Engineer: How does a binder cover a greasy patch ringed by charged side chains? That is the problem at this site on a bacterial DUF2513 domain-containing protein.

The target sequence is: MKRNMELVRELLLLIESNNDRRELDIPDDWDREFVAYHLKILDQAGFIKNNTKWADNKPMWMFASITWEGHEFLDSIRNDDVWSKTKAGIKQKGLEIGNVPIEVLKEYAKLQMKNLFGLE

The starting 70-residue minibinder is: SSSSAESESRFMDLLLDVMAAFQRSGGRITPEVRRTMAEALAAMREQGPSETMRRVALALMRAILRQARQ

Modelled complex:
Amino acid sequence: MKRNMELVRELLLLIESNNDRRELDIPDDWDREFVAYHLKILDQAGFIKNNTKWADNKPMWMFASITWEGHEFLDSIRNDDVWSKTKAGIKQKGLEIGNVPIEVLKEYAKLQMKNLFGLE
Amino acid sequence: SSSSAESESRFMDLLLDVMAAFQRSGGRITPEVRRTMAEALAAMREQGPSETMRRVALALMRAILRQARQ
């Protein structure tokens, strides 16, 4: 499965807003296995603590809480103008955003934020 | 504006150029990829980016060298 960075951003927002300890309210039209894959890789990156429960090889109950590092990453990309500018710059280089290492993406987004808001 | 902020933006652009060159090559270390990597390494030595940016750059370089096709 391929990383979808729009889904990553939406999941981090959802996990942050859900105040953990309750099952995530995943939209019914989202593929639950694709969501579970993204929760797994976000956990591996240290951005969330993934506590999804599996039965019959299916993700039955989805639980997660956001970590400090997850908050910092989300803060770099949560602003819509920053996110749009970040995606455009990566696309202009001919790169697929899902293939950009997450540390590179985070630092690139922070530079876009500084440039957009004139932090000089 | 700070010349340091401009320097970091320029350095990040070089890192994206390395990634783009590597993607265009189909994952091979071509002369173009070598040139872009050398430019980024030279920039890192002359006017070092932040410690965080330097670590990111080195991790990227190591990843490219490990993934390179024969």
């Amino acid at each position: 499965m391929k990383r979808n960075m729009e889904l990553v951003r939406e999941l981090l927002l959802l996990i942050e807003s859900n105040n953990d300890r309750r099952e995530l309210d995943i939209p019914d039209d989202w593929d639950r296995e694709f969501v579970a894959y993204h929760l797994k890789i976000l956990d591996q990156a240290g951005f969330i603590k993934n506590n999804t429960k599996w039965a019959d090889n299916k993700p039955m109950w989805m639980f997660a809480s956001i970590t400090w590092e997850g908050h910092e990453f989300l803060d770099s990309i949560r602003n819509d103008d920053v996110w749009s500018k970040t995606k455009a710059g990566i696309k202009q280089k001919g790169l697929e955003i899902g293939n950009v290492p997450i540390e590179v993406l985070k630092e690139y987004a922070k530079l876009q934020m500084k440039n957009l808001f004139g932090l000089e | 504006s700070s010349s340091s902020a401009e320097s970091e933006s320029r350095f990040m652009d070089l890192l994206l150029d390395v990634m783009a060159a590597f993607q265009r090559s189909g994952g091979r270390i071509t002369p173009e990829v070598r040139r872009t990597m050398a430019e980024a390494l030279a920039a890192m030595r002359e006017q070092g980016p932040s410690e965080t940016m330097r670590r990111v750059a080195l991790a990227l370089m190591r990843a490219i060298l490990r993934q390179a096709r024969q």

Analyst: It lays helices 1 and 3 across target L95, V100, P101, V104, Y108 and L111, while binder D13 and D17 form salt bridges with target K93. All structures and binding effects here are computed, and confirming them would take experiments.

Engineer: Take that as the working design. Binder E8 grazes target L111, and binder L16 rests against target K93, L95 and Y108. Is E8R with L16V harmful or helpful?

Analyst: Harmful, by prediction. The shorter valine loses target L95, and the arginine puts positive charge near target K114. Either could be responsible.

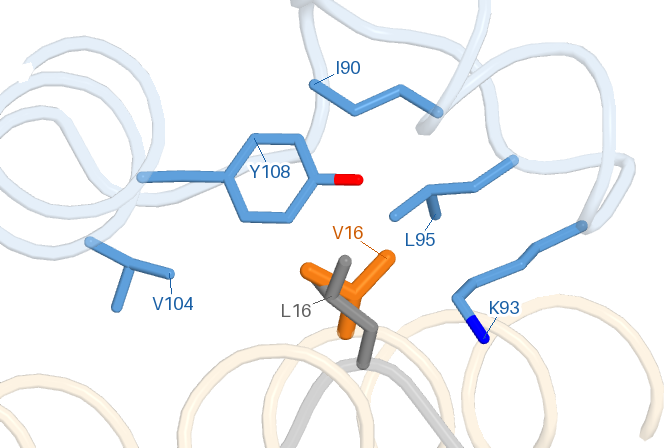
Binder L16V near target K93, L95 and Y108, with the old side chain gray, the new one orange and target residues blue. Here and below, any dashes link polar atoms that lie close in one sampled model; the description keeps to bonds found in a majority of the models.

Engineer: Binder M12 lies against target E107, Y108 and L111, and binder V56 against target E103, V104 and E107. Does the M12W, V56H mutant bind worse than the working design?

Analyst: Yes, it is predicted to be far worse. Tryptophan keeps only target E107, while histidine loses that residue. The rings probably fit poorly, though their effects can't be separated.

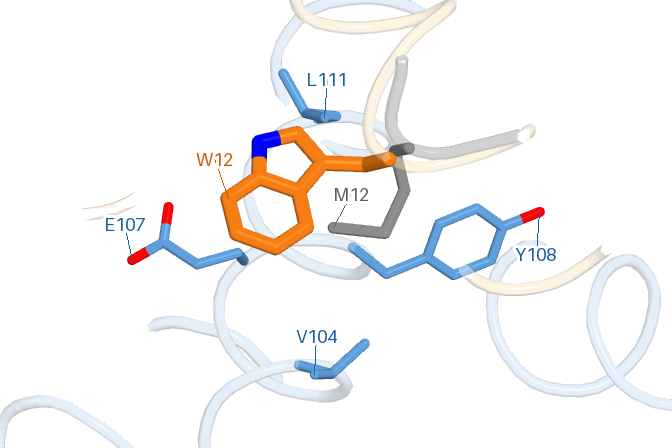
Binder M12W beside target E107, Y108 and L111.

Engineer: Binder L16 and Q23 both touch target L95, and the glutamine hydrogen-bonds to the backbone of target G94. Is binding lost with L16I and Q23N?

Analyst: Yes, computed binding declines. Asparagine keeps target L95 but loses the hydrogen bond. Isoleucine, like valine, misses L95, suggesting that branching next to the backbone suits position 16 poorly, though neither substitution is tested alone.

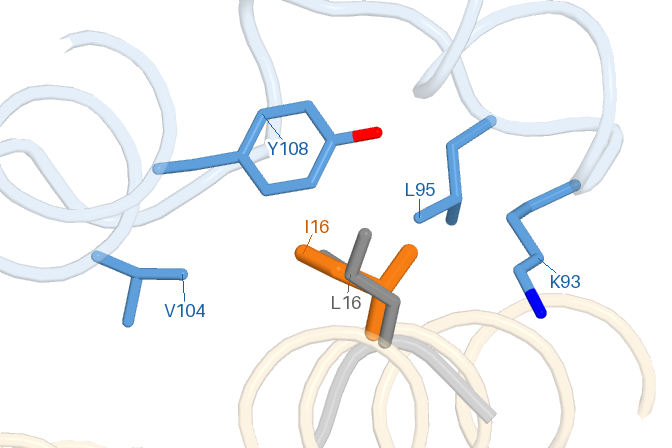
Binder L16I with target K93, L95 and Y108.

Engineer: Binder M19 covers target L95, V100 and P101, while binder M12 reaches target Y108 and L111. Do M12K and M19Q together help or harm the complex?

Analyst: They harm it greatly in the prediction. No reliable bound arrangement emerges, so the new contacts are unknown. Burying polar groups against these hydrophobic surfaces is plausibly too costly.

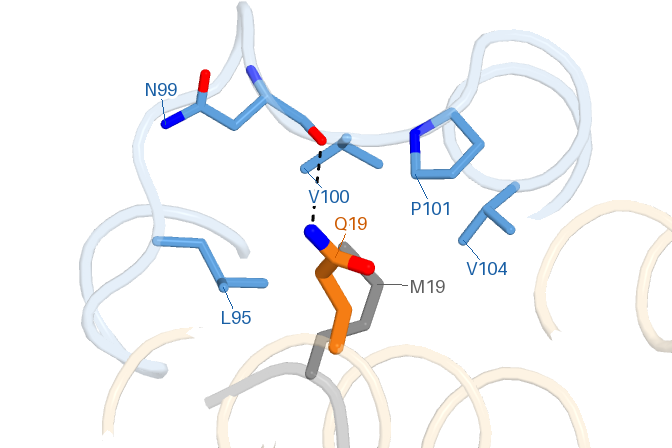
Binder M19Q near target L95, V100 and P101.

Engineer: Binder E8 only brushes target L111. Is the E8N mutant a weaker binder?

Analyst: No, predicted binding is comparable, and the working design stays. Asparagine also just skims that leucine, so little seems to change.

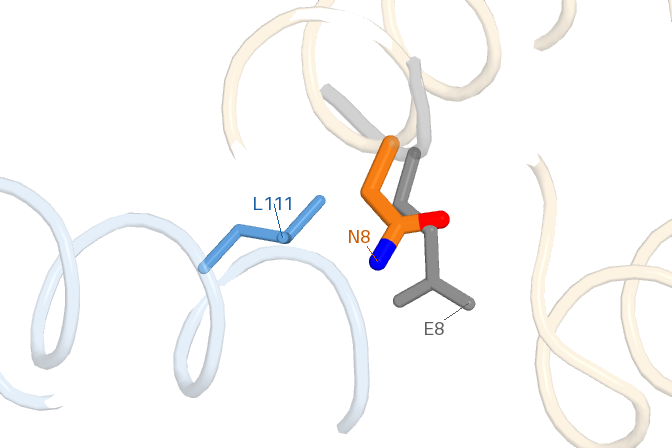
Binder E8N beside target L111.

Engineer: Is binding lost with M19F, replacing the methionine over target L95, V100 and P101?

Analyst: No, it is expected to be preserved, though the substitution isn't kept. The ring trades target V100 for N99, and binder Q23 loses its hydrogen bond to target G94. There appears to be room for an aromatic ring.

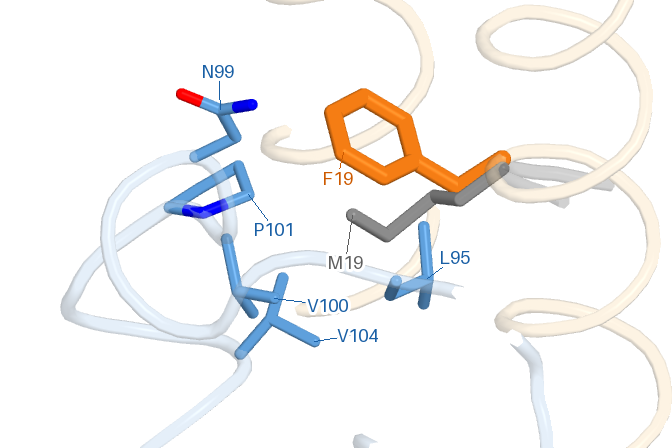
Binder M19F among target L95, N99, V100 and P101.

Engineer: And M19Y, replacing the same methionine on that patch: helpful or harmful?

Analyst: Helpful, as modelled, and it joins the working design. Tyrosine touches the same residues as phenylalanine and also costs binder Q23 its hydrogen bond, but makes its own to the backbone of target N99. That points to the hydroxyl as the advantage. Binder L60 also gains contact with target V104.

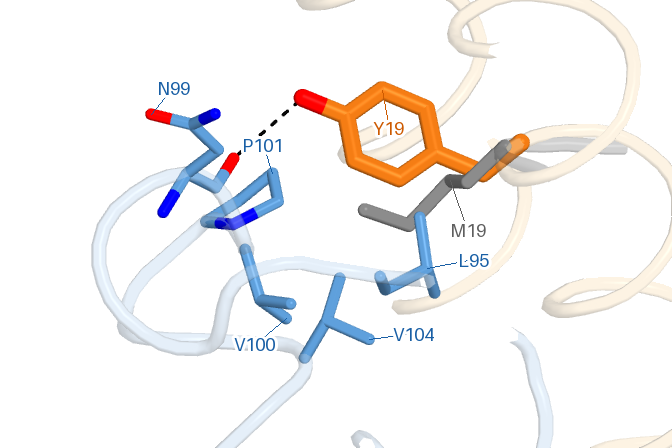
Binder M19Y with target L95, N99 and P101.

Engineer: In helix 3, binder T52 leans on target E107. Is the T52Y mutant worse than the working design?

Analyst: Yes, predicted binding is far worse. Tyrosine still meets target E107, but binder V56 loses target V104 and binder L60 loses target P101. The bulk may shift helix 3, outweighing gains such as a salt bridge from binder R55 to target E107.

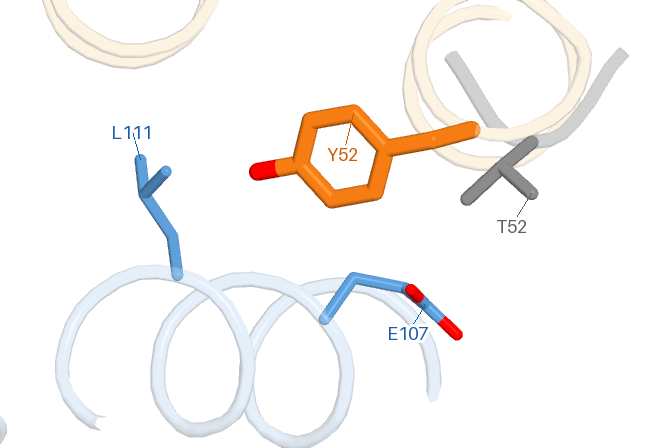
Binder T52Y near target E107 and L111.

Engineer: Binder E8 now forms a salt bridge with target K114, and binder L16 still meets target K93, L95 and Y108. Is binding lost with E8M and L16W?

Analyst: Yes, computed binding falls steeply. Tryptophan adds target I90, V100 and V104, and methionine meets target L111. But the bridge to K114 goes, as does that between binder D13 and target K93. Wider contact apparently can't repay the lost charge pairs or possible crowding.

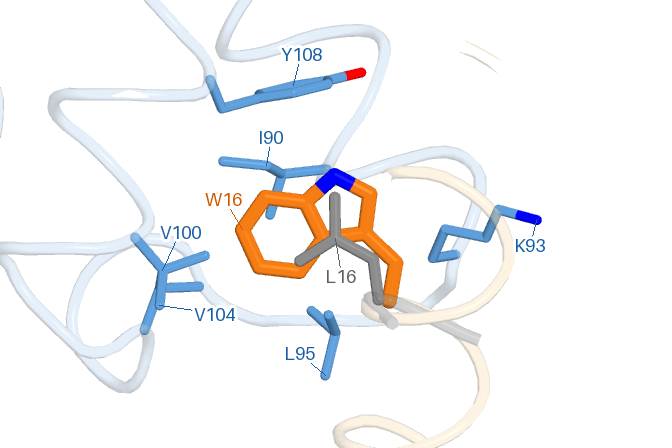
Binder L16W among target I90, K93, L95, V100, V104 and Y108.

Engineer: Binder Y19 bonds to the backbone of target N99, and binder A20 touches target L95. Is Y19H with A20S harmful or helpful?

Analyst: Harmful, the prediction says. Histidine touches target L95 and V100 but loses N99 and P101. Serine bonds to the backbone of target K93, whose salt bridge with binder D13 disappears. Losing the tyrosine probably matters, but serine may contribute.

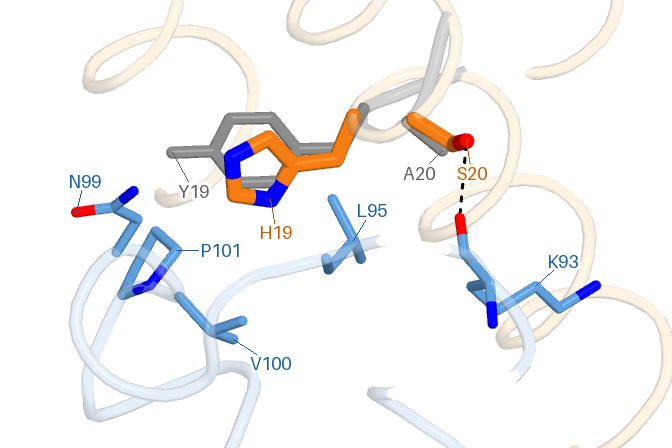
Binder Y19H and A20S with target K93, L95, N99 and P101.

Engineer: Binder M12 spans target E107, Y108 and L111. Does a mutant with M12Y alone bind worse?

Analyst: Yes, much worse in the model. Like tryptophan, tyrosine retains only target E107. Flexible methionine likely fits against Y108 and L111 in a way these rigid rings can't.

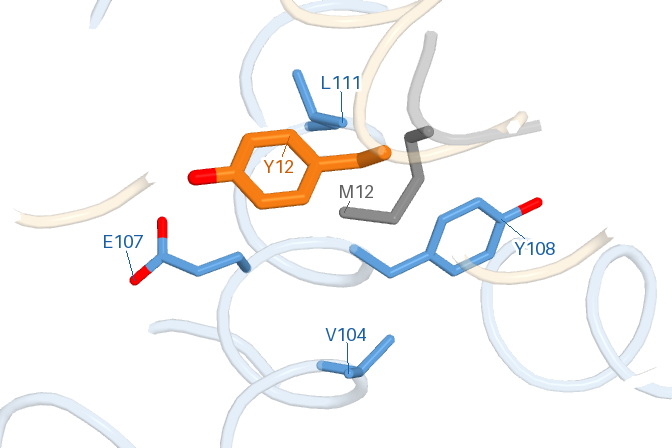
Binder M12Y beside target E107, Y108 and L111.

Engineer: Is binding lost with E8S, at the glutamate paired with target K114?

Analyst: Yes, predicted binding declines. Serine lacks the salt bridge and hardly reaches target L111. The neutral E8N result comes from a design without that bridge, which may explain the difference.

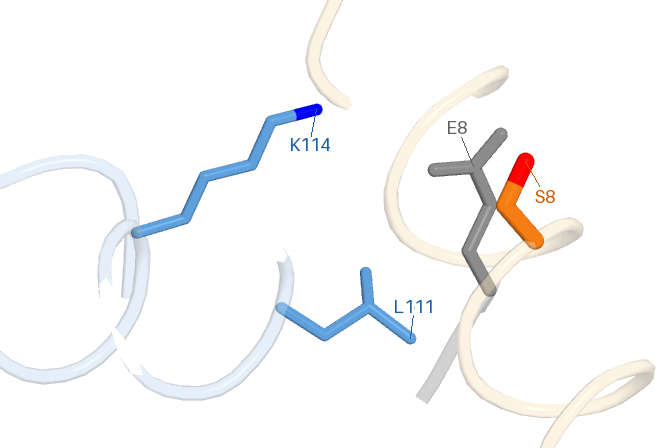
Binder E8S near target L111 and K114.

Engineer: Binder S9 skims target L111 and N115, and binder S25 has no lasting contact. Do S9Q and S25N harm or help?

Analyst: They are predicted to help, and both enter the working design. Glutamine hydrogen-bonds to target Q112 and N115, while asparagine stays off the interface. Binder R55 also pairs with target E107, and binder E8 settles against target L111. Glutamine's reach is a plausible cause, but no mutant isolates it.

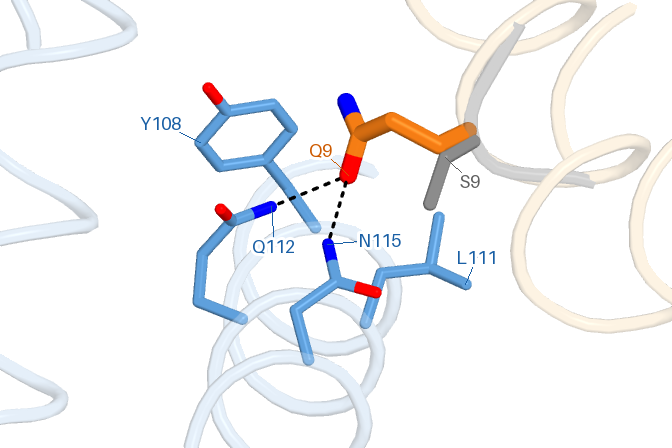
Binder S9Q with target L111, Q112 and N115.

Engineer: Binder D13 pairs with target K93, and binder A20 sits against target L95. Is the D13N, A20L mutant worse at binding?

Analyst: Yes, far worse as computed. Uncharged asparagine gives up the salt bridge. Leucine touches target L95, but binder Y19 no longer does. Lost charge, crowding or both could explain it.

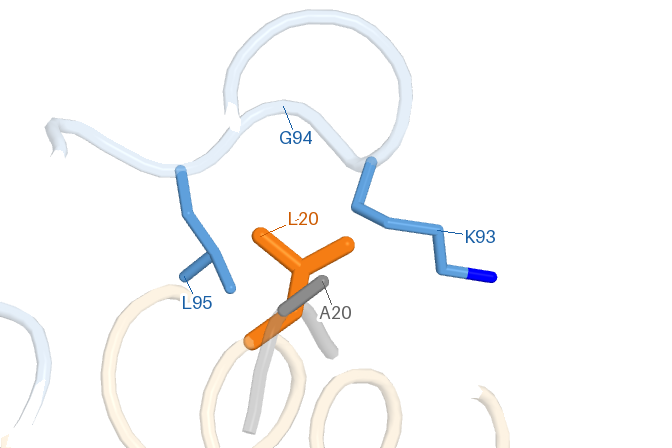
Binder A20L near target K93, G94 and L95.

Engineer: Binder R55 forms salt bridges with target E103 and E107. Is binding lost with R55H?

Analyst: Yes, a large loss is predicted. Histidine scarcely reaches target E103, and the bridge from binder D13 to target K93 also goes. A shorter, mostly neutral side chain presumably can't serve this acidic edge.

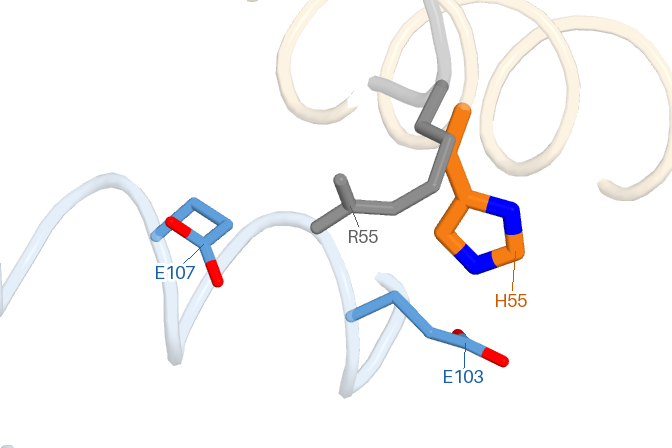
Binder R55H beside target E103 and E107.

Engineer: Is T52S, at the threonine resting on target E107, harmful or helpful?

Analyst: Neither; the prediction is roughly neutral, and threonine stays. Serine makes only glancing contact, so this position seems to tolerate trimming better than tyrosine's bulk.

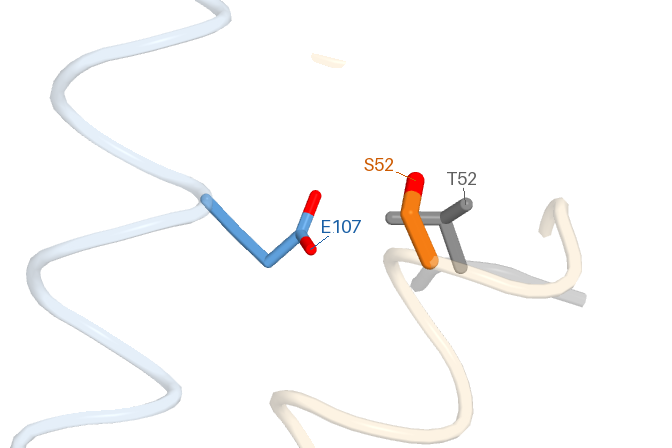
Binder T52S beside target E107.

Engineer: Binder A5 grazes target L111 and N115, and binder A59 grazes target P101, E103 and V104. Is the A5L, A59I mutant worse than the working design?

Analyst: No, it is predicted to bind better, and both substitutions are kept. Leucine lies against target K114 and N115, and isoleucine covers target P101 and V104. Filling these gaps seems to outweigh binder E8 losing target L111 and K114, though each substitution's share is unknown.

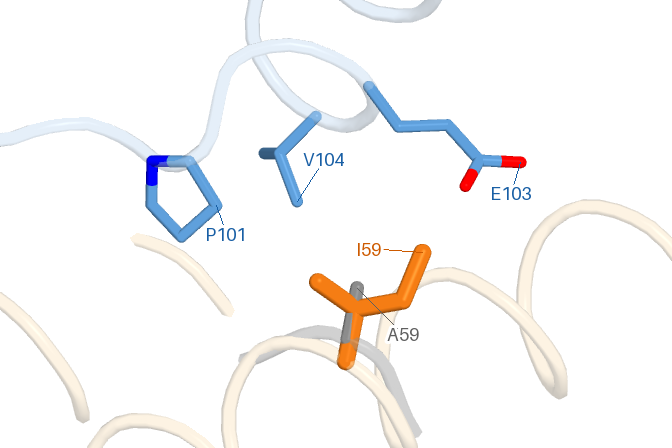
Binder A59I with target P101, E103 and V104.

Engineer: Which design comes out best overall?

Analyst: The one carrying A5L, S9Q, M19Y, S25N and A59I. Its predicted binding is far better than the starting design's, and its interface is modelled with confidence.

Its sequence is: SSSSLESEQRFMDLLLDVYAAFQRNGGRITPEVRRTMAEALAAMREQGPSETMRRVALILMRAILRQARQ

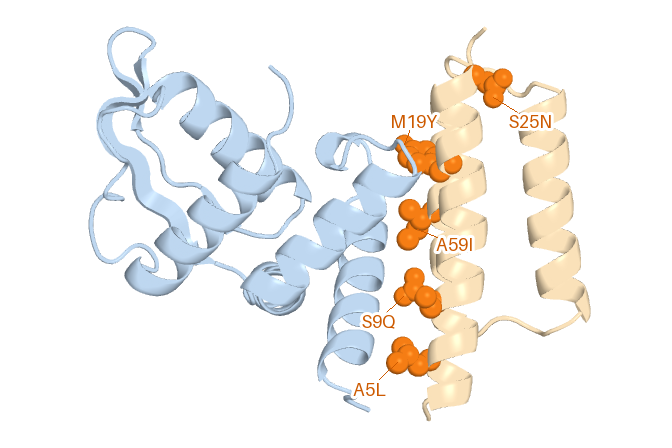
The final complex, with the target pale blue, the binder pale orange and side chains that differ from the start as orange spheres.

Engineer: So what does this target want from a binder?

Analyst: The predictions favor a closely fitted hydrophobic center: binder M12 against target Y108 and L111, binder L16 reaching target L95, and binder V56, I59 and L60 over the patch around target P101 and V104. At binder position 19 they favor tyrosine, which combines packing with a hydrogen bond to the target's backbone.

Around that center they favor complementary charge, with binder D13 and D17 at target K93 and binder R55 at target E107. Longer side chains at binder positions 5 and 9, leucine for packing and glutamine for hydrogen bonds, also look useful, although they, like I59, are supported only by paired substitutions.

They disfavor large rings at binder positions 12 and 52, and substitutions that give up a salt bridge for little in return. With less certainty, because those mutants carry other changes, they also argue against valine, isoleucine or tryptophan at 16, bulk at 20, and lysine at 12 with glutamine at 19.